Changing a minibinder against a MarR family protein

A tryptophan stood at one edge of the site, where a helix gave way to a short loop. Beside it lay a patch of leucine and isoleucine, and beyond that a more polar stretch rich in threonine. This surface belonged to the target, a MarR family protein from Actinomycetes, and the binder was a helical miniprotein of 67 residues.

Target sequence: MAAQEGPDRERVLDWVERVATFVSAEWGLAPISGRVLGWLMVCDPPAQTASDIAGAIGASRASLTTNMHLLTTIRLVRKFRKPGERNVYYRIEDDAWSKVIRQKLAVFAAFDEVAADGLRLGWADEARTARIRSARSSIAALTKVLDQAPD

Starting binder sequence: SELRRRKKIAFGSYLLLREGNPAAREVYRKYMPALDEDDEDEDEEDEDDWDPEEVMALAQEEMRRLQ

Folding the sequences together gives this model.
């Protein structure tokens, strides 16, 4: 179903493109995958067929197949069938954005271990570790924010 | 098809990047544009054609060829 009496379709698609640009630049996904995610954030009904998605974002069905497999494999999108129906439906996972954000930030926890190893090299002058300690402080601040966020 | 193979390599290299294998970055950049291209022969195939292990192996083989 198209959007009710709300924003113009062209404005929605412009917004979807902004989502795609951000997702591609920051998370490395192909732009078409970003358009899929953006559309699935606002679509009504929330569950869409591949044909629904293709029509909405102006892509061919053929261009979506691999991207849908990727998005379901990394668990940002859920694939399912409704009882008694042949159609396959796709829906953004409720925790998709939380999942990506946590994954992105978890890389810094791994680097914090590398930084801690740097502190252990036996520096004669502790002032030389200041830049290492600054990096760890920044990571700790981000980790604290993540730990306070809901599951 | 050759386009389908390139899409699989892009898919596999992305998965390798997510697993923390940065060597796959060059392969992904080379092949990622294929993910936006139309493949007239592409269809909704079973999960075996898009087995994560299979596509990652294709990407790893391409990583060898580029080195």
């Amino acid at each position: 179903m198209a959007a009710q009496e709300g924003p113009d379709r062209e404005r929605v698609l412009d917004w979807v493109e902004r989502v795609a640009t951000f997702v591609s630049a920051e998370w490395g996904l192909a732009p078409i995958s970003g358009r899929v995610l953006g559309w699935l954030m606002v679509c009504d009904p929330p569950a869409q067929t591949a044909s629904d998605i293709a029509g909405a974002i102006g892509a061919s069905r053929a261009s979506l197949t691999t991207n849908m497999h990727l998005l379901t494999t990394i668990r940002l999108v859920r694939k399912f069938r409704k009882p008694g129906e042949r159609n396959v439906y796709y829906r953004i996972e409720d925790d998709a954005w939380s999942k990506v954000i946590r994954q992105k930030l978890a890389v810094f926890a791994a680097f914090d271990e590398v930084a801690a190893d740097g502190l252990r090299l036996g520096w004669a002058d502790e002032a030389r570790t200041a830049r290492i300690r600054s990096a760890r402080s920044s990571i700790a601040a981000l980790t604290k924010v993540l730990d306070q966020a809901p599951d | 098809s050759e386009l389908r193979r390139r899409k699989k390599i892009a898919f596999g290299s992305y998965l390798l990047l997510r697993e923390g294998n940065p060597a796959a970055r060059e392969v992904y950049r080379k092949y990622m544009p294929a993910l936006d291209e139309d493949d007239e022969d592409e269809d909704e195939e079973d999960e075996d054609d898009w087995d994560p292990e299979e596509v990652m192996a294709l990407a790893q083989e391409e990583m060898r060829r580029l080195q």

All structures and outcomes came from computational prediction, and none was measured in an experiment. Each mutant was made from, and compared with, the best design so far, called the template.

In the starting model, the binder's first helix laid F11 and Y14 across the region around the target's L70. Its second helix approached the target's loop from G28 to A30, and an acidic stretch ran past the target's S60, R61 and K79.

The first mutant changed Y to E at position 28 and E to P at position 37, and it scored far below the template. In the binder's second helix, Y28 had rested against the target's G28 and hydrogen bonded to its backbone, while E37, in a loop, had only grazed the target's S63. The mutant could not be placed reliably. A charge beside the target's uncharged loop may have been unfavorable, or proline may have restricted the binder's backbone, but the two effects could not be separated.

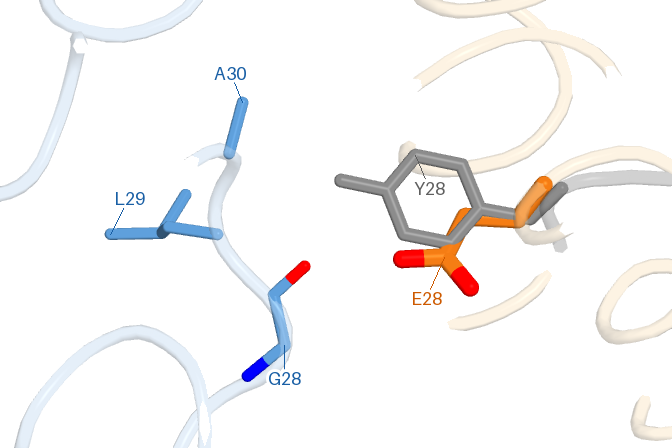
Y to E at position 28, overlaid on the template's pose near the target's G28, L29 and A30, with the old side chain gray, the new one orange and target residues blue. Here and below, any dashes link polar atoms that lie close in one sampled model; only those that persist from model to model count as bonds in the text.

Changing L to Q at position 15 and L to T at position 35 gave a poorer predicted binder. The binder's L15 had touched the target's T73, and its L35 had lain against the target's A30 and T66, with a hydrogen bond from its backbone to N67. The model of the mutant was too uncertain to show new contacts. Both changes made a nonpolar contact more polar, and either could have been responsible.

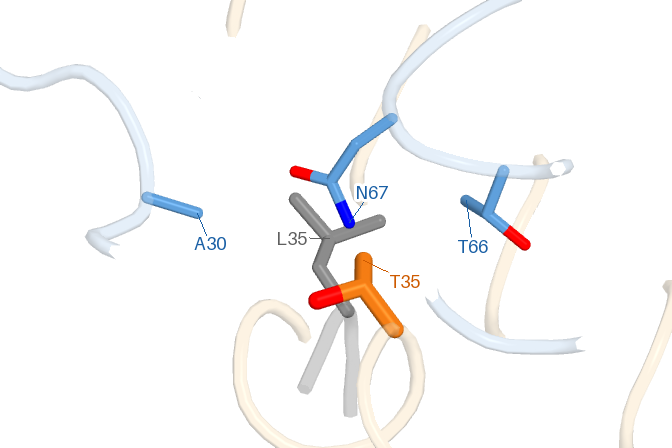
L to T at position 35, with the target's A30, T66 and N67.

With Y to I at position 14 and D to W at position 39, the design ranked much worse. The binder's Y14 had covered the target's G28, L29 and L70 and hydrogen bonded to the backbone of W27, whereas its loop residue D39 had merely brushed the target's A62. No dependable arrangement emerged. Isoleucine lacks both the reach and the hydroxyl of tyrosine, a plausible cause, although the bulky new tryptophan may also have interfered.

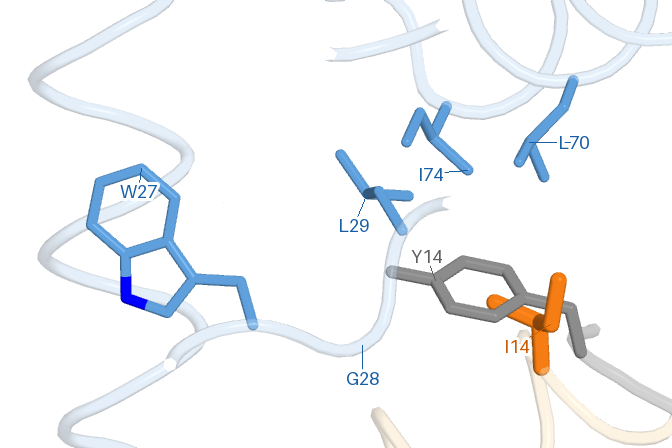
Y to I at position 14, among the target's W27, G28, L29, L70 and I74.

The next mutant paired Y to R at position 14 with M to N at position 32, and predicted affinity decreased sharply. Besides the tyrosine, it gave up a methionine in the second helix that had leaned on the target's A30. Its position on the target was again uncertain. A charged arginine and a short, polar asparagine were probably ill suited to this largely nonpolar surface.

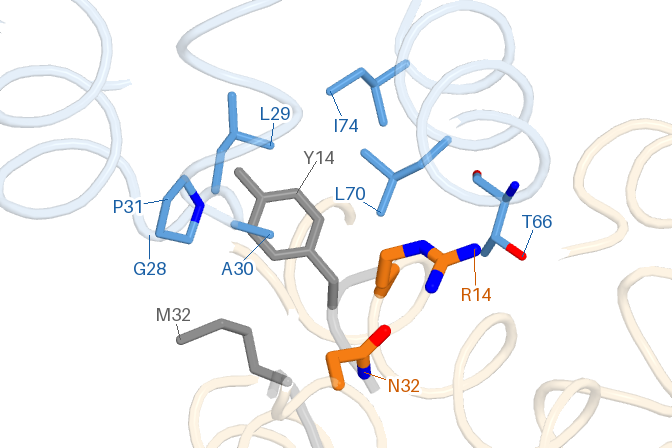
Y to R at position 14 and M to N at position 32, overlaid on the template's pose near the target's G28 to P31, L70 and I74.

A mutant with K to Q at position 7 and E to R at position 37 ranked worse than the template. In the first helix, Q7 kept the lysine's contact with the target's T66 and added a hydrogen bond to it, while R37 stayed as marginal to the target's S63 as the glutamate had been. Elsewhere, however, the binder's L35 lost its contact with T66, its E42 lost a hydrogen bond to that threonine, and its D36 stopped packing against the target's I32. The new bond apparently did not repay these losses.

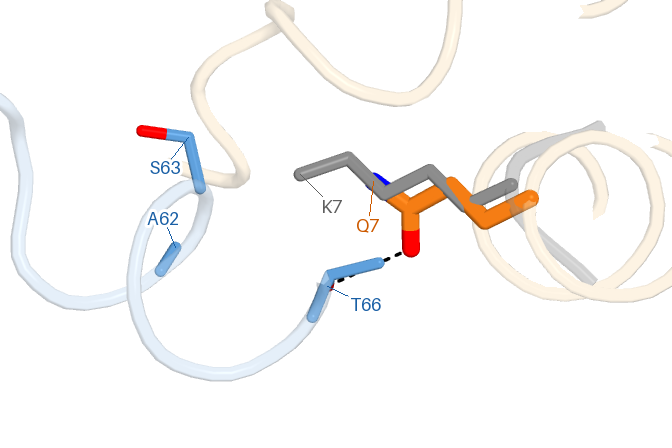
K to Q at position 7, with the target's A62, S63 and T66.

Changing R to Y at position 18 and E to V at position 47 increased predicted affinity, and this mutant became the template. Like the arginine, Y18 in the first helix lay against the target's I74 and Q103, and its backbone now hydrogen bonded to Q103. In the third helix, E47 had formed a salt bridge with the target's K79. V47 instead settled against the target's T65 and H69, with a backbone hydrogen bond to H69, and the binder's D48 took over the salt bridge. The pair thus seemed to add nonpolar packing without sacrificing the charge pairing, though neither change was tested alone.

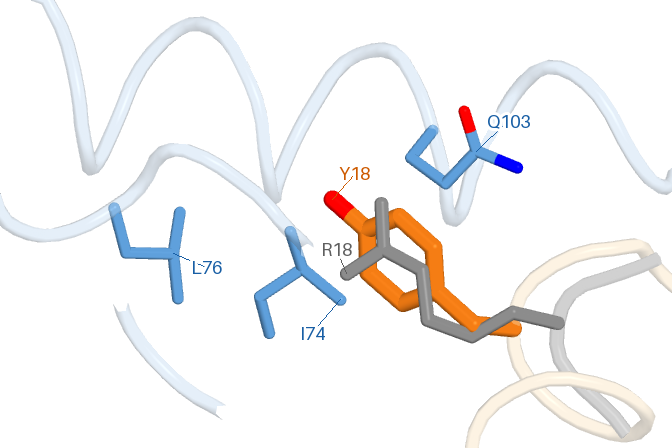
R to Y at position 18, with the target's I74, L76 and Q103.

The mutant carrying Y to W at position 18 and D to E at position 48 scored above the template and replaced it. W18 retained the tyrosine's contacts and extended to the target's L76 and V100, while E48 preserved the salt bridge to the target's K79. The larger ring probably covered more of this hydrophobic patch, but the longer acidic side chain may have contributed too.

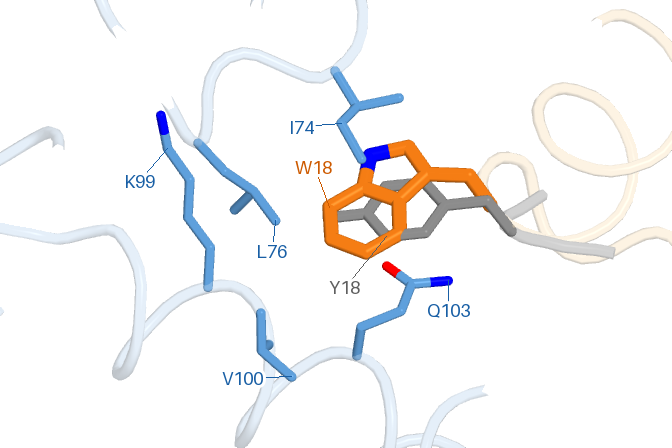
Y to W at position 18, with the target's I74, L76, K99, V100 and Q103.

A single change, Y to T at position 28, produced a better predicted binder and was carried forward. T28 gave up the tyrosine's hydrogen bond and made only glancing contact with the target's G28. The gains appeared along the binder's first helix, where Y14 reached the target's I74, W18 reached K99, and the backbone of L17 hydrogen bonded to Q103. The binder's L15 and L35 lost their contacts with the target's L70 and A30, respectively. Removing the ring may have let the first helix seat more favorably. It also suggested that losing Y28 was not, by itself, what had hurt the first mutant.

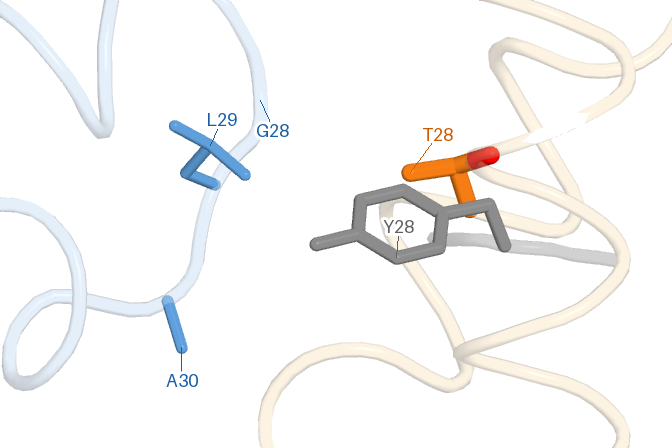
Y to T at position 28, beside the target's G28, L29 and A30.

Changing Y to Q at position 14 and V to L at position 55 brought a large decrease in predicted affinity. Q14 still touched the target's L70 and hydrogen bonded to the backbone of A30, but the tyrosine's contacts with W27, G28, L29 and I74 were gone. Position 55, in the fourth helix, had no consistent contact with the target in either form, which pointed to the lost ring as the likelier cause.

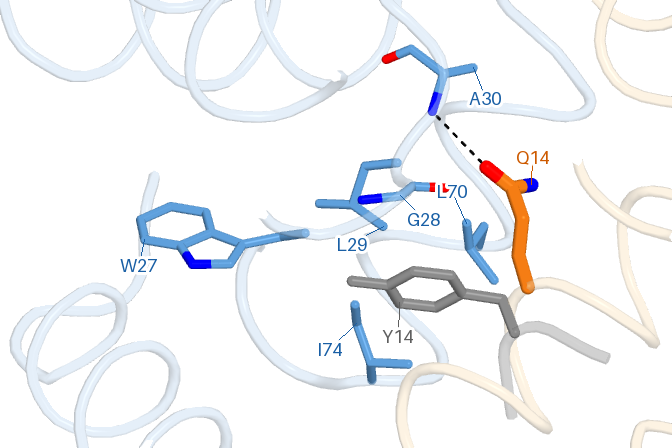
Y to Q at position 14, with the target's W27 to A30, L70 and I74.

The combination of Y to L at position 14 and L to A at position 35 also ranked far worse. Of the tyrosine's partners on the target, L14 kept only L70. A35 lost the leucine's contacts with the target's T66 and N67 and scarcely reached S63. Both replacements were nonpolar but smaller, so hydrophobic character alone seemed insufficient at one or both positions.

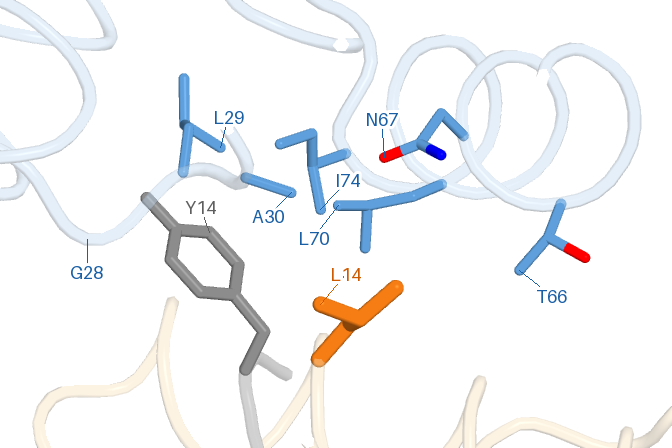
Y to L at position 14, with the target's G28 to A30, T66, N67, L70 and I74.

Made alone, Y to Q at position 14 scored far below the template. Q14 again touched the target's L70 and bonded to the backbone of A30, and the binder's W18 lost contact with the target's K99. New packing by the binder's L15, M32 and L35 did not compensate. This mutant isolated the importance of Y14, whose ring probably mattered because it spanned the target's loop and the neighboring helix while placing a hydroxyl at the backbone of W27.

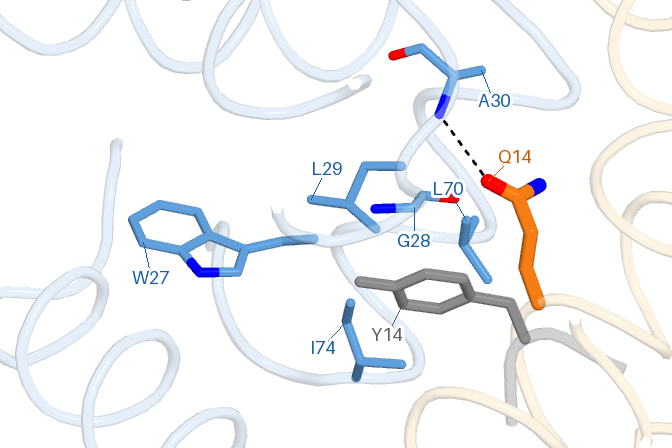
The single change of Y to Q at position 14, among the target's W27 to A30, L70 and I74.

With R to Q at position 6 and E to P at position 42, the ranking was essentially unchanged, and the template was kept. Neither residue at position 6 engaged the target consistently. The loop residue E42 had touched the target's T65 and hydrogen bonded to the side chain and backbone of T66, and proline kept none of this. The contacts did not explain the outcome, though bonds from a flexible loop may be worth little when water can replace them.

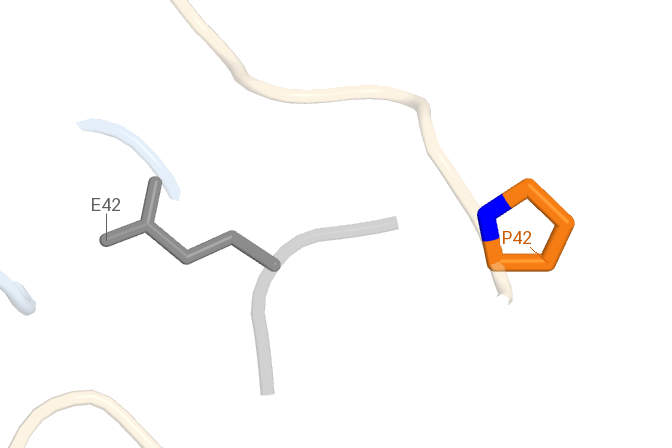
E to P at position 42, with the template overlaid on the mutant's pose and no target residue near enough to be drawn.

Changing L to D at position 35 and D to H at position 36 made a much poorer predicted binder. The binder's D35 formed a salt bridge with the target's R35 in place of the leucine's contacts with T66 and N67. The binder's D36 had touched the target's I32 and hydrogen bonded to its backbone, but H36 found no stable partner. The first helix also lost its contacts with the target's I74 through Y14 and K99 through W18, suggesting that the binder had shifted.

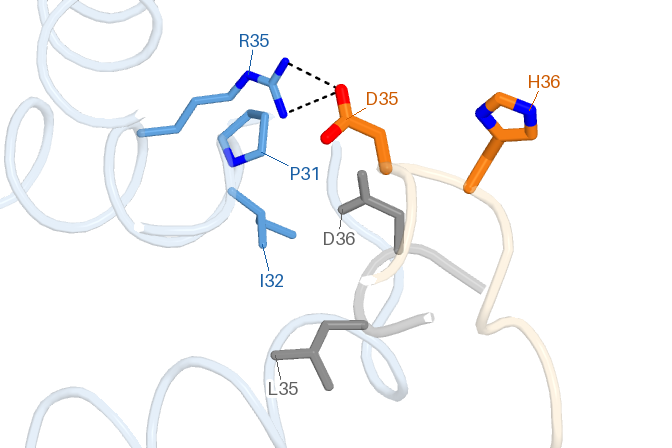
L to D at position 35 and D to H at position 36, with the template overlaid on the mutant's pose near the target's P31, I32 and R35.

For L to E at position 35 alone, predicted affinity decreased steeply. E35 paired with the target's R35 and touched its I32, leaving T66 and N67. Meanwhile, the first-helix contacts gained with T28 all disappeared. The salt bridge seemed a poor exchange for a leucine that helped hold the binder in position.

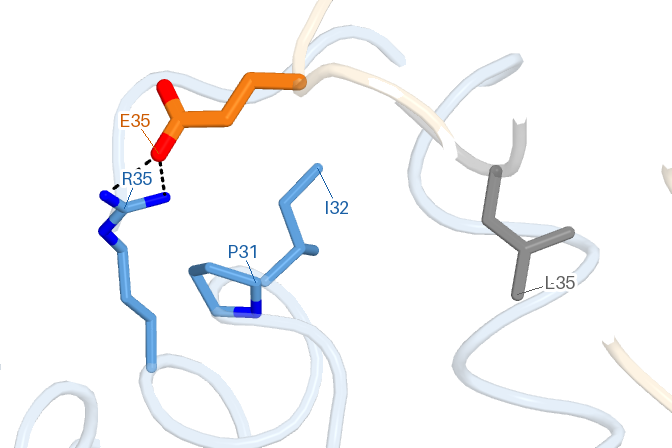
L to E at position 35, with the template overlaid on the mutant's pose near the target's P31, I32 and R35.

A mutant with Y to Q at position 14 and M to E at position 32 ranked much worse. Q14 touched the target's L29 and L70 and bonded to the backbone of G28, but missed W27 and I74. The binder's M32 had lain against the target's L29 and A30, whereas E32 touched A30 and P31 and hydrogen bonded to S24. Since Q14 alone had already caused a large drop, the effect of E32 remained unclear.

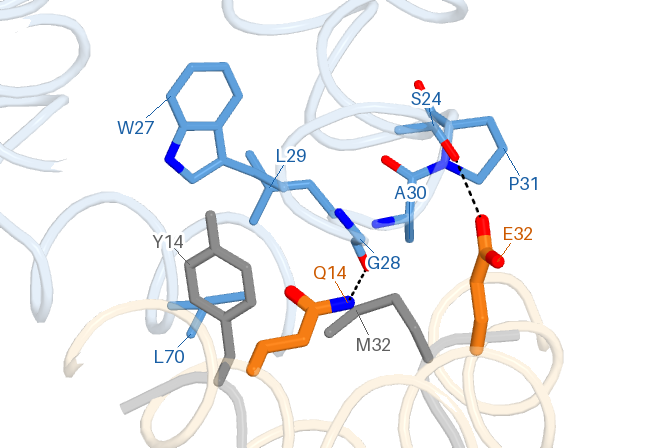
Y to Q at position 14 and M to E at position 32, with the target's S24, W27 to P31 and L70.

Changing F to T at position 11 and D to Y at position 38 left the design far below the template in score. In the first helix, F11 had covered the target's H69, L70 and T73, while the small T11 only skimmed T66 and L70. The loop residue D38 had hydrogen bonded to the target's S60 and touched A62, and Y38 simply rested against S60. Losing the phenylalanine's broad contact was a likely cause, although the lost hydrogen bond could have shared the blame.

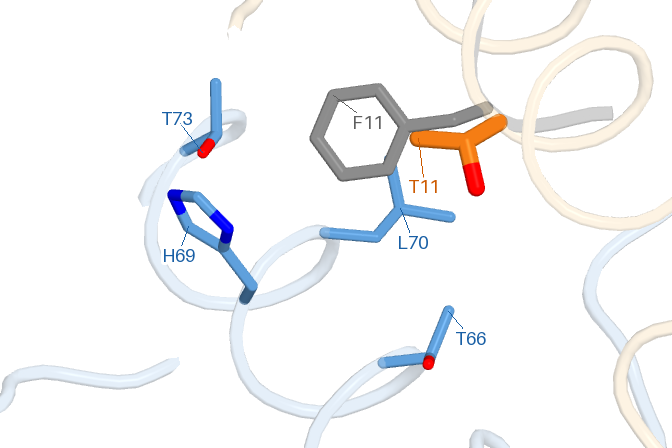
F to T at position 11, with the target's T66, H69, L70 and T73.

The best design overall was the template established by Y to T at position 28, which also carried W18, V47 and E48. It ranked far better than the starting binder, and its interface was predicted with confidence.

Final binder sequence: SELRRRKKIAFGSYLLLWEGNPAAREVTRKYMPALDEDDEDEDEEDVEDWDPEEVMALAQEEMRRLQ

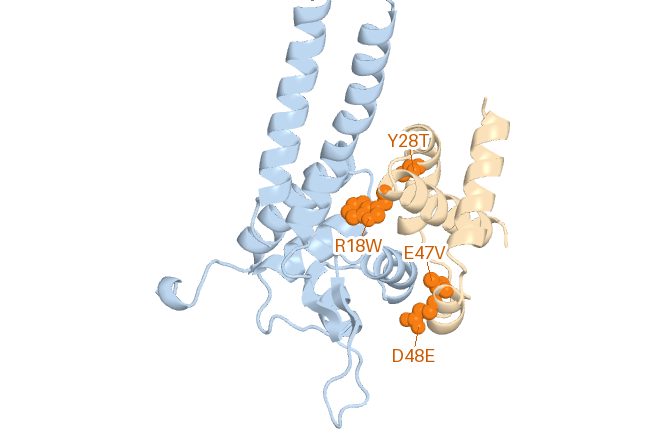
The final complex, with the target pale blue, the binder pale orange and the side chains that differ from the start shown as orange spheres.

Taken together, the predictions favored three aromatic side chains along the binder's first helix: phenylalanine at position 11 over the target's H69, L70 and T73, tyrosine at 14 between the W27 backbone and L70, and tryptophan at 18 against I74, L76 and V100. In the second helix they favored leucine at 35 beside the target's T66, and the smaller threonine over tyrosine at 28. Single changes supported the choices at 14, 28 and 35, while the rest relied on paired changes and modelled contacts. That weaker evidence favored valine at 47 against the target's T65 and H69, glutamate at 48 facing K79, and keeping the binder's M32, D36 and D38. Positions 6 and 42 appeared tolerant. The predictions argued against replacing Y14 with a nonaromatic residue, putting an acid at position 35, or trading broad nonpolar packing for an isolated hydrogen bond or salt bridge.